Side-chain preferences of a nanobody against a YwqK family antitoxin

A protein surface that mixes aromatic rings with charged groups poses a double problem. A binder has to cover the nonpolar patches closely, yet any charge it shields from water needs a polar partner in return. The target here, a bacterial YwqK family antitoxin from a toxin-antitoxin system, presented such a surface, with tryptophans lying among arginines and a glutamate on its β-strands.

Target sequence: MGAEEFGGDGVHVERHRDGSVRARGPVLDGKPEGYWEWFRLDGTKLRSGHFTDGEPVGEWATYDRQGRLYKTTQR

Starting nanobody: EVQLVESGGGLVQPGGSLRLSCAASRFDDYLYDMYWVRQAPGKGLEWVSEINLLLGITKYPDSVKGRFTISRDNAKNTLYLQMNSLRPEDTAVYYCAANDILYKRSSPNDFQYRGQGTLVTVSS

Computed backbone of the complex, before any changes:
Amino acid sequence: MGAEEFGGDGVHVERHRDGSVRARGPVLDGKPEGYWEWFRLDGTKLRSGHFTDGEPVGEWATYDRQGRLYKTTQR
Amino acid sequence: EVQLVESGGGLVQPGGSLRLSCAASRFDDYLYDMYWVRQAPGKGLEWVSEINLLLGITKYPDSVKGRFTISRDNAKNTLYLQMNSLRPEDTAVYYCAANDILYKRSSPNDFQYRGQGTLVTVSS
């Protein structure tokens, strides 16, 4: 098997340089799928929403550093 | 707000190589797709590479595939374009660009953010 591969089922986690979670969510057939969350370096949630077939869909939420809903975006 | 500043352009002979850099400010999250686009004299914009920052997926048009490589150093918020086997038709102003993944593009060349560009001239 070659170097990096993002195929198959499972939860993918991207990390900041300090090892804390930057983004996580399911991957299906090498594409983001289902519910995904993004986090700032300080651990606060930045954004969440769903993908279908690699494309953002539905309502996406963006949060401020106090954890309050800052903005919604409809896709 | 995101600001993008390109560097690394210059004069190079056909067959040569050049690496462009794009310094991005206020980029500390994986919420953007990033691009290199170019504009040759008297022509419109042409995309020449794309990277999805979430999964690191890269795309290239046939005109540069195999010769150009897009990459990013997340620690420095810097986007790169490695250009090899350069040809006279690669002469252009090269721009880096970025769209939030939720930005709804009206066309393939609709970019939310774009730098001022760096000139690459490929000539003997």
């Amino acid at each position: 098997m070659g170097a990096e591969e993002f195929g198959g089922d499972g939860v993918h986690v991207e990390r900041h340089r300090d090892g804390s979670v930057r983004a996580r969510g399911p991957v299906l057939d090498g594409k983001p799928e289902g519910y995904w969350e993004w986090f700032r370096l300080d651990g606060t949630k930045l954004r969440s929403g769903h993908f279908t077939d690699g494309e953002p869909v539905g309502e996406w939420a963006t949060y401020d550093r106090q954890g309050r809903l800052y903005k919604t975006t409809q896709r | 707000e995101v600001q993008l500043v390109e560097s690394g352009g210059g004069l190079v002979q056909p067959g040569g190589s050049l690496r462009l850099s794009c310094a991005a400010s206020r980029f500390d999250d994986y919420l953007y797709d990033m691009y290199w686009v170019r504009q040759a004299p008297g022509k419109g914009l042409e995309w020449v590479s794309e990277i999805n920052l979430l999964l690191g997926i890269t795309k290239y048009p046939d005109s540069v595939k195999g010769r150009f490589t897009i990459s990013r150093d997340n620690a420095k918020n810097t986007l790169y374009l490695q250009m090899n086997s350069l040809r006279p038709e690669d002469t252009a102003v090269y721009y880096c660009a970025a769209n939030d993944i939720l930005y709804k593009r009206s066309s393939p060349n609709d970019f939310q953010y774009r730098g001022q560009g760096t000139l690459v001239t490929v000539s003997s």

Residues were numbered sequentially along each chain, without an antibody numbering scheme. All structures and effects on binding came from computation, and none was measured. A script made each design by applying one or more swaps to the parent sequence, meaning the best design up to that point.

1. With Y30W in CDR1, predicted affinity was about the same, and the parent sequence was retained. The tyrosine had rested against target E14 and R22, with a backbone hydrogen bond to target W38. Tryptophan kept only the R22 contact, which suggested that the others contributed little or were compensated.

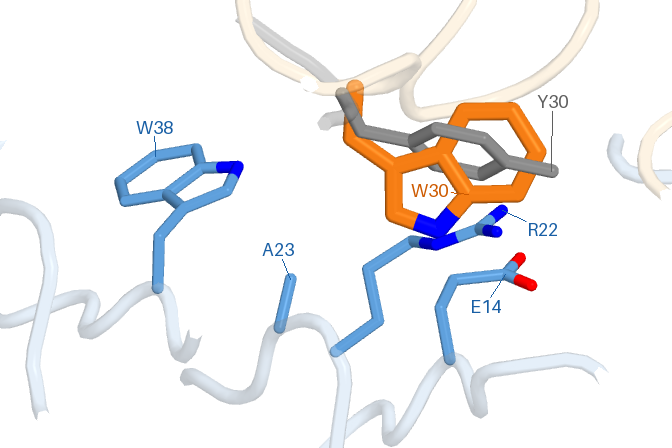
Y30W near target E14, R22, A23 and W38, with the old side chain in gray, the new one in orange and target residues in blue. These views use one predicted model apiece and draw its polar contacts as dashes; a bond that most other predictions lack is treated as absent in the text.

2. The CDR3 swap I101V also left predicted affinity essentially level and was not kept. Valine preserved the isoleucine's contacts with target W38 and W60 and added R47 and F51, but lost a backbone hydrogen bond to R75. Binder L31 left target W38 and L46 while binder Y32 reached F51, so gains and losses may have cancelled.

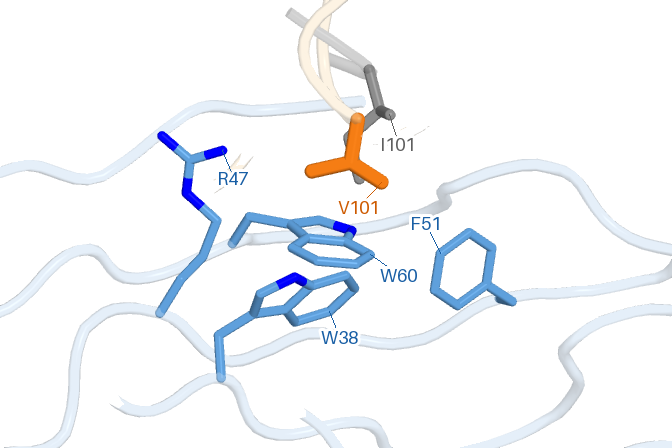
I101V among target W38, R47, F51 and W60.

3. The Y30Q design was expected to bind about as well as the parent sequence, which stayed in place. Glutamine gave up the tyrosine's interactions with target E14 and W38 and only grazed R22. An aromatic ring therefore seemed dispensable here.

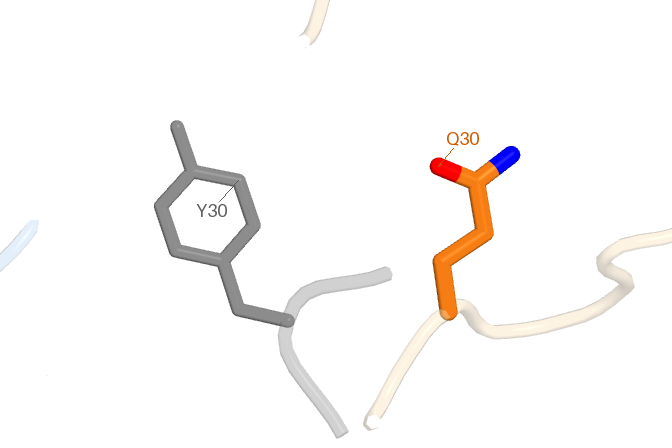
Y30Q, with the old binder superposed on the new pose and no target residue near enough to draw.

4. Y30G made no appreciable difference to predicted affinity and was not adopted. Glycine merely brushed target L46 and R47 in place of the tyrosine's contacts, and binder L55 lost touch with target K31. Tolerance of a residue without a side chain implied that the tyrosine had offered little net benefit.

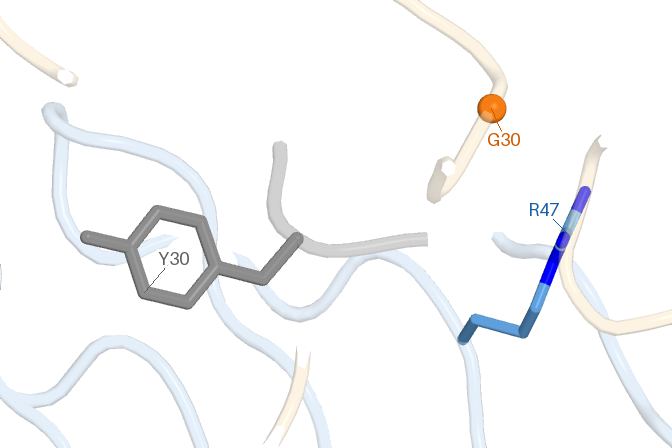
Y30G near target R47, with the old binder overlaid on the new pose.

5. D100G, in CDR3, lowered predicted affinity and was discarded. The aspartate had formed a salt bridge with target R47, whereas glycine made no lasting contact. Binder L31 also came away from target W38, L46 and R47, although binder Y32 gained interactions with target F51 and G54. Losing the charge pair was a likely cause, perhaps compounded by a more flexible loop.

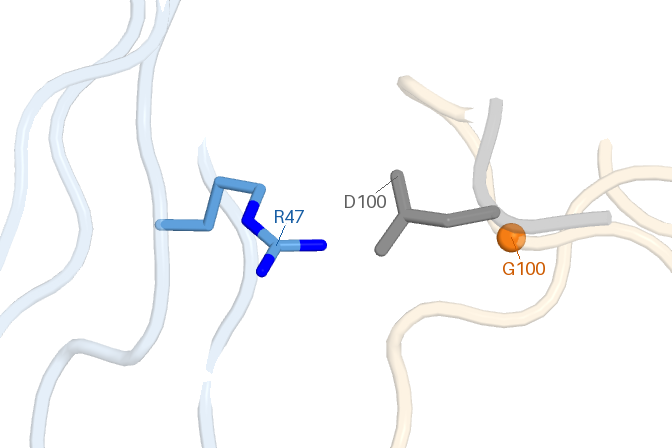
D100G beside target R47.

6. Combining Y30D with I101Y gave a design expected to be a weaker binder, so neither swap was kept. Binder D30 traded the tyrosine's contacts for a salt bridge with target R22. Binder Y101 lay against target F51, P56 and W60, without the isoleucine's W38 contact or backbone hydrogen bond to R75. Binder L31, L54 and L55 lost target W38, W36 and H12, respectively. New interactions, including a salt bridge from binder D28 to target R40, apparently did not repay the disturbed packing, but neither swap could be blamed alone.

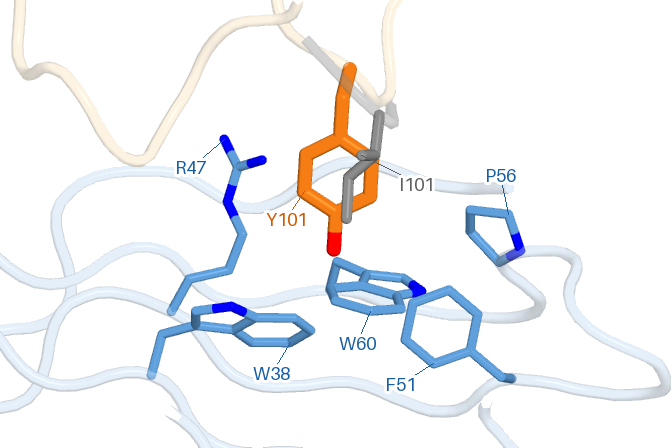
I101Y among target W38, R47, F51, P56 and W60.

7. Y30M together with the CDR2 swap L54I raised predicted affinity, and this design became the parent sequence. Methionine, unlike tyrosine, found no stable partner. Isoleucine held the leucine's contacts with target P32, W36 and W38 and extended them to F51. Binder D29 gained a salt bridge with target R40, while binder I101 lost its interactions with W60 and R75. The β-branched isoleucine may have fitted the aromatic patch better, although this design did not separate the two swaps.

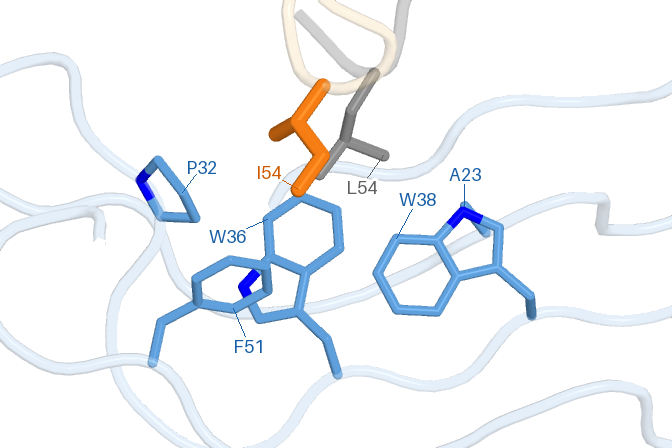
L54I against target A23, P32, W36, W38 and F51.

8. The design carrying D29F in CDR1 and L53P and G56S in CDR2 was expected to be a stronger binder, and all three swaps were carried forward. Phenylalanine surrendered salt bridges with target R40 and R65 for a glancing contact with R22. Proline lost the leucine's faint contacts with target E14, R22 and W38, and position 56 remained unengaged. These local changes did not explain the gain. It may have arisen indirectly, since binder D28 now engaged target R22 and L46, and binder M30 reached E14.

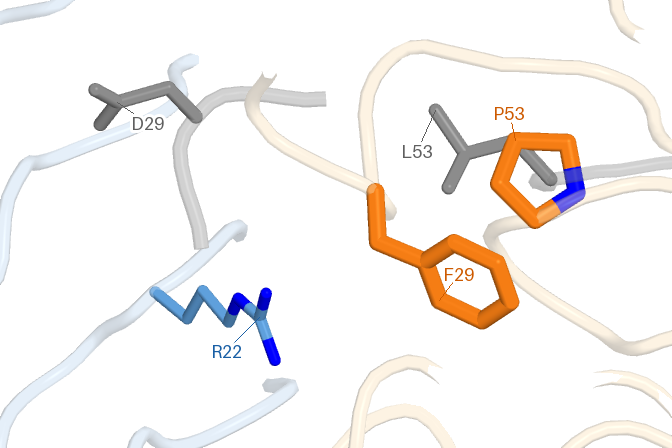
D29F and L53P near target R22, with the old binder superposed on the new pose.

9. Predicted affinity was lower after D28Q, I57Y and I101Y, one swap in each CDR, and the design was set aside. Glutamine stayed against target L46 but could not maintain the salt bridge with R22. Binder Y57 replaced light contacts with target G30 and K31 with a hydrogen bond to the G30 backbone. Binder Y101 matched the interactions that isoleucine by then made with target W38, W60 and R75, while binder M30 lost E14 and a backbone hydrogen bond to W38. The CDR1 losses may have mattered, but the swaps were not tested separately.

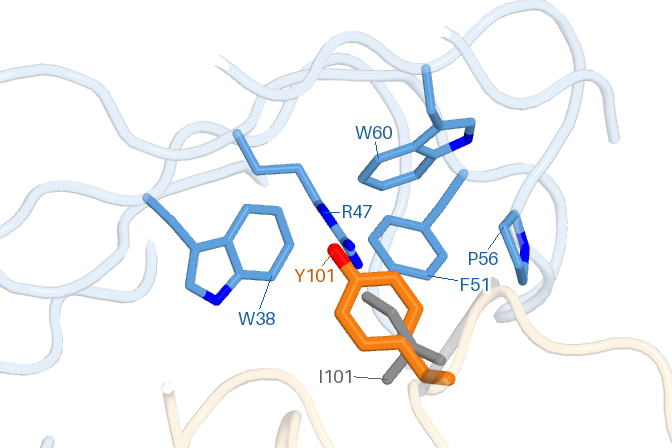
I101Y beside target W38, R47, F51, P56 and W60.

10. N109L, in CDR3, left predicted affinity much as it was and was not retained. Neither asparagine nor leucine engaged the target consistently, so the added hydrophobic surface presumably had nothing to cover.

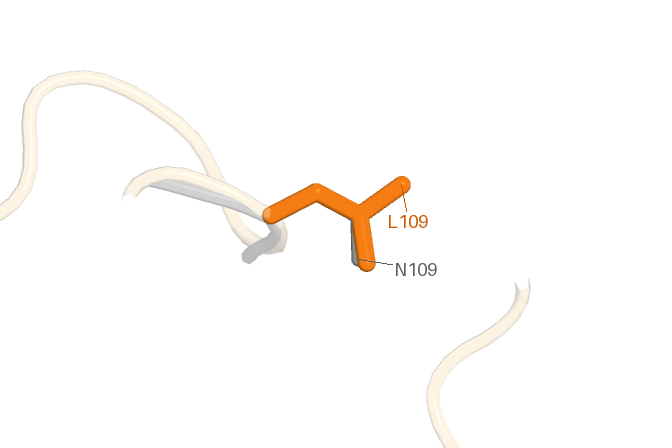
N109L, with no target residue close enough to show.

11. The CDR1 charge reversal D33K gave higher predicted affinity and entered the parent sequence. Neither residue made a persistent target contact, but the surrounding interface shifted. Binder M30 moved from target E14 to H16, binder I54 reached E14, and binder P53 gained a backbone hydrogen bond to target R22, which lost its bonds to binder D28 and N74. The benefit was probably indirect, through loop conformation or longer-range electrostatics.

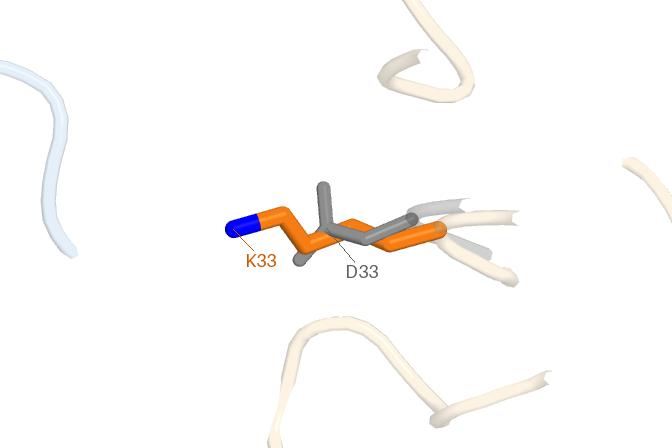
D33K, with no target residue within drawing distance.

12. With S106T in CDR3, binding was expected to be about as strong as before, and the parent sequence stood. The position lacked a regular target partner in either form, consistent with an extra methyl group mattering little.

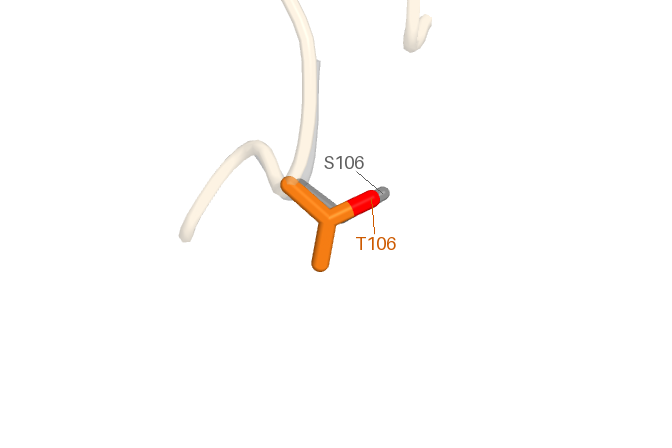
S106T, with no target residue near enough to appear.

13. The D100Y design was expected to be a much weaker binder and was rejected. Tyrosine lay against target R47 and hydrogen-bonded to it, but the salt bridge was gone. Binder M30 left target H16 and W38 for E14, and target R22 exchanged binder P53 for D28 and N74. Taken with D100G, this suggested that the negative charge mattered and that a bulky neutral partner could not replace it.

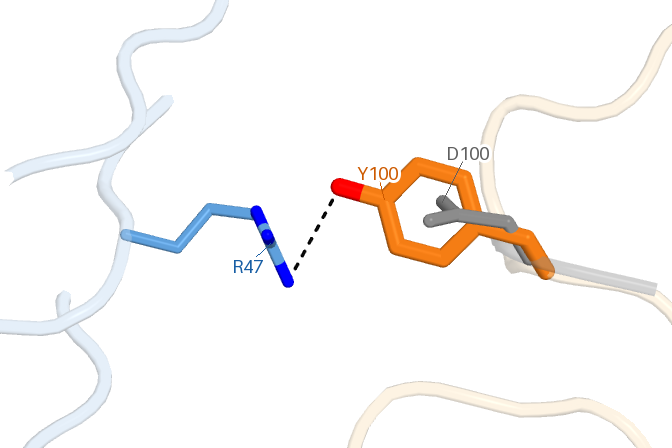
D100Y next to target R47.

14. Predicted affinity was higher with N52M in CDR2, and the swap was carried forward. Neither asparagine nor methionine held a contact with the target, and no change appeared elsewhere, so the contacts left this result unexplained. Better internal support for the loop was one possibility.

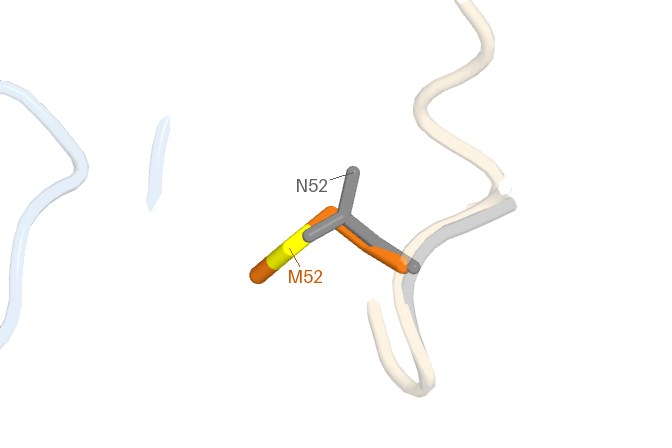
N52M, with no target residue close enough to include.

15. L55F, also in CDR2, made predicted affinity much lower and was dropped. Leucine had nestled among target H12, V27, K31, P32 and W36, with a backbone hydrogen bond to E14. Phenylalanine added target G30 but lost W36 and that bond. Binder I54 also lost E14, and binder M30 again left H16 and W38. The larger, rigid ring probably kept the loop from seating, a cost that new hydrogen bonds from binder N74 and N77 to target R22 did not offset.

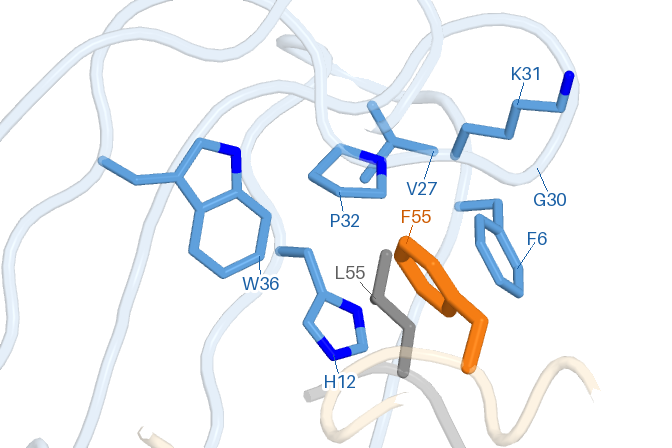
L55F among target F6, H12, V27, G30, K31, P32 and W36.

16. Together, the CDR2 swaps P53A, I54R and I57V were expected to yield a far weaker binder, and none was kept. Alanine lost the proline's backbone hydrogen bond to target R22, and valine lost marginal contacts with G30, K31 and P32. Arginine formed a hydrogen bond with target H12 and a salt bridge with E14 and still touched W36, but abandoned P32, W38 and F51. Binder M30 also lost H16 and W38. Uncovering the aromatic patch plausibly outweighed the polar gains, though the arginine's share was not isolated.

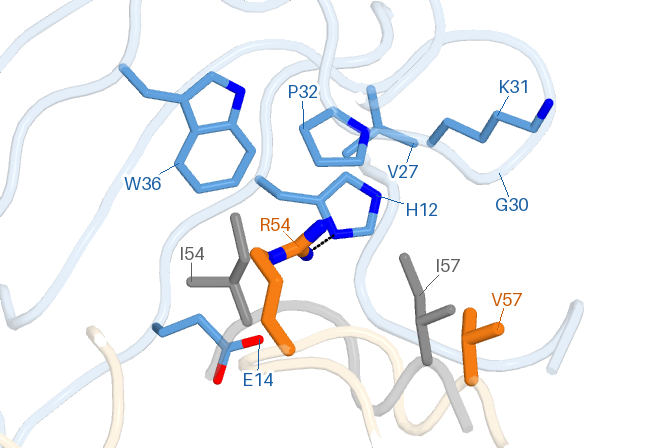
I54R and I57V near target H12, E14, V27, G30, K31, P32 and W36.

17. The reversion I54L lowered predicted affinity, so isoleucine stayed. Leucine still covered target P32, W36, W38 and F51, but no longer reached E14, and neighbouring binder L55 lost W36. This single swap isolated a preference for isoleucine in this background. Because the two residues are isomers, shape was the likely reason.

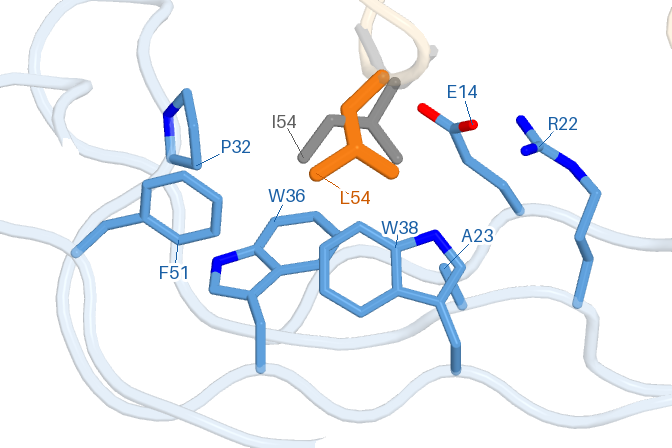
I54L among target E14, R22, A23, P32, W36, W38 and F51.

The best sequence overall was design 14, which carried D29F, Y30M, D33K, N52M, L53P, L54I and G56S. Its predicted affinity was far higher than that of the starting nanobody, and its interface was modelled with confidence.

Final nanobody: EVQLVESGGGLVQPGGSLRLSCAASRFDFMLYKMYWVRQAPGKGLEWVSEIMPILSITKYPDSVKGRFTISRDNAKNTLYLQMNSLRPEDTAVYYCAANDILYKRSSPNDFQYRGQGTLVTVSS

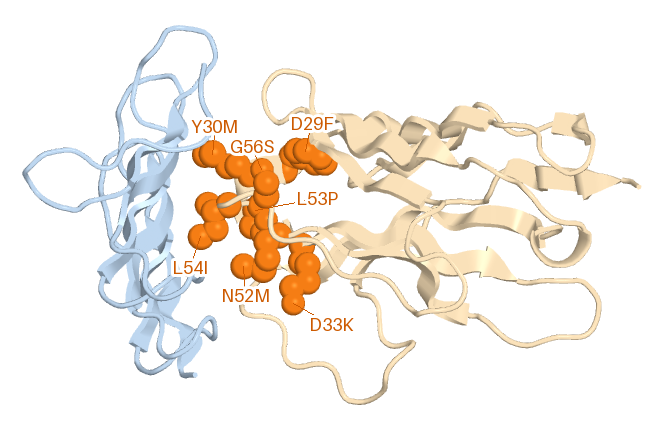
The whole final complex, with the target in pale blue, the binder in pale orange and side chains that differ from the start as orange spheres.

The predictions favored a binder that covered the target's aromatic strands with aliphatic side chains. In CDR2, this meant isoleucine at 54 over target P32, W36, W38 and F51, and leucine at 55 against H12, V27 and W36. Binder L31 covered target W38, L46 and R47, while binder I101 and L102 lay against W60 and made backbone hydrogen bonds to R75. Valine was tolerated at 101, and L31 and L102 were never varied. The clearest polar preference was for aspartate at 100, opposite target R47.

Binder position 30 was permissive in the starting background, although its methionine eventually contacted target H16, R22 and W38. The predictions also favored lysine at 33 and methionine at 52 without direct contact, and were indifferent to the swaps at 106 and 109. They disfavored removing the charge at 100, placing phenylalanine at 55 or restoring leucine at 54. Arginine at 54 and tyrosine at 101 appeared only alongside other swaps in designs predicted to be weaker, which made them less certain choices to avoid.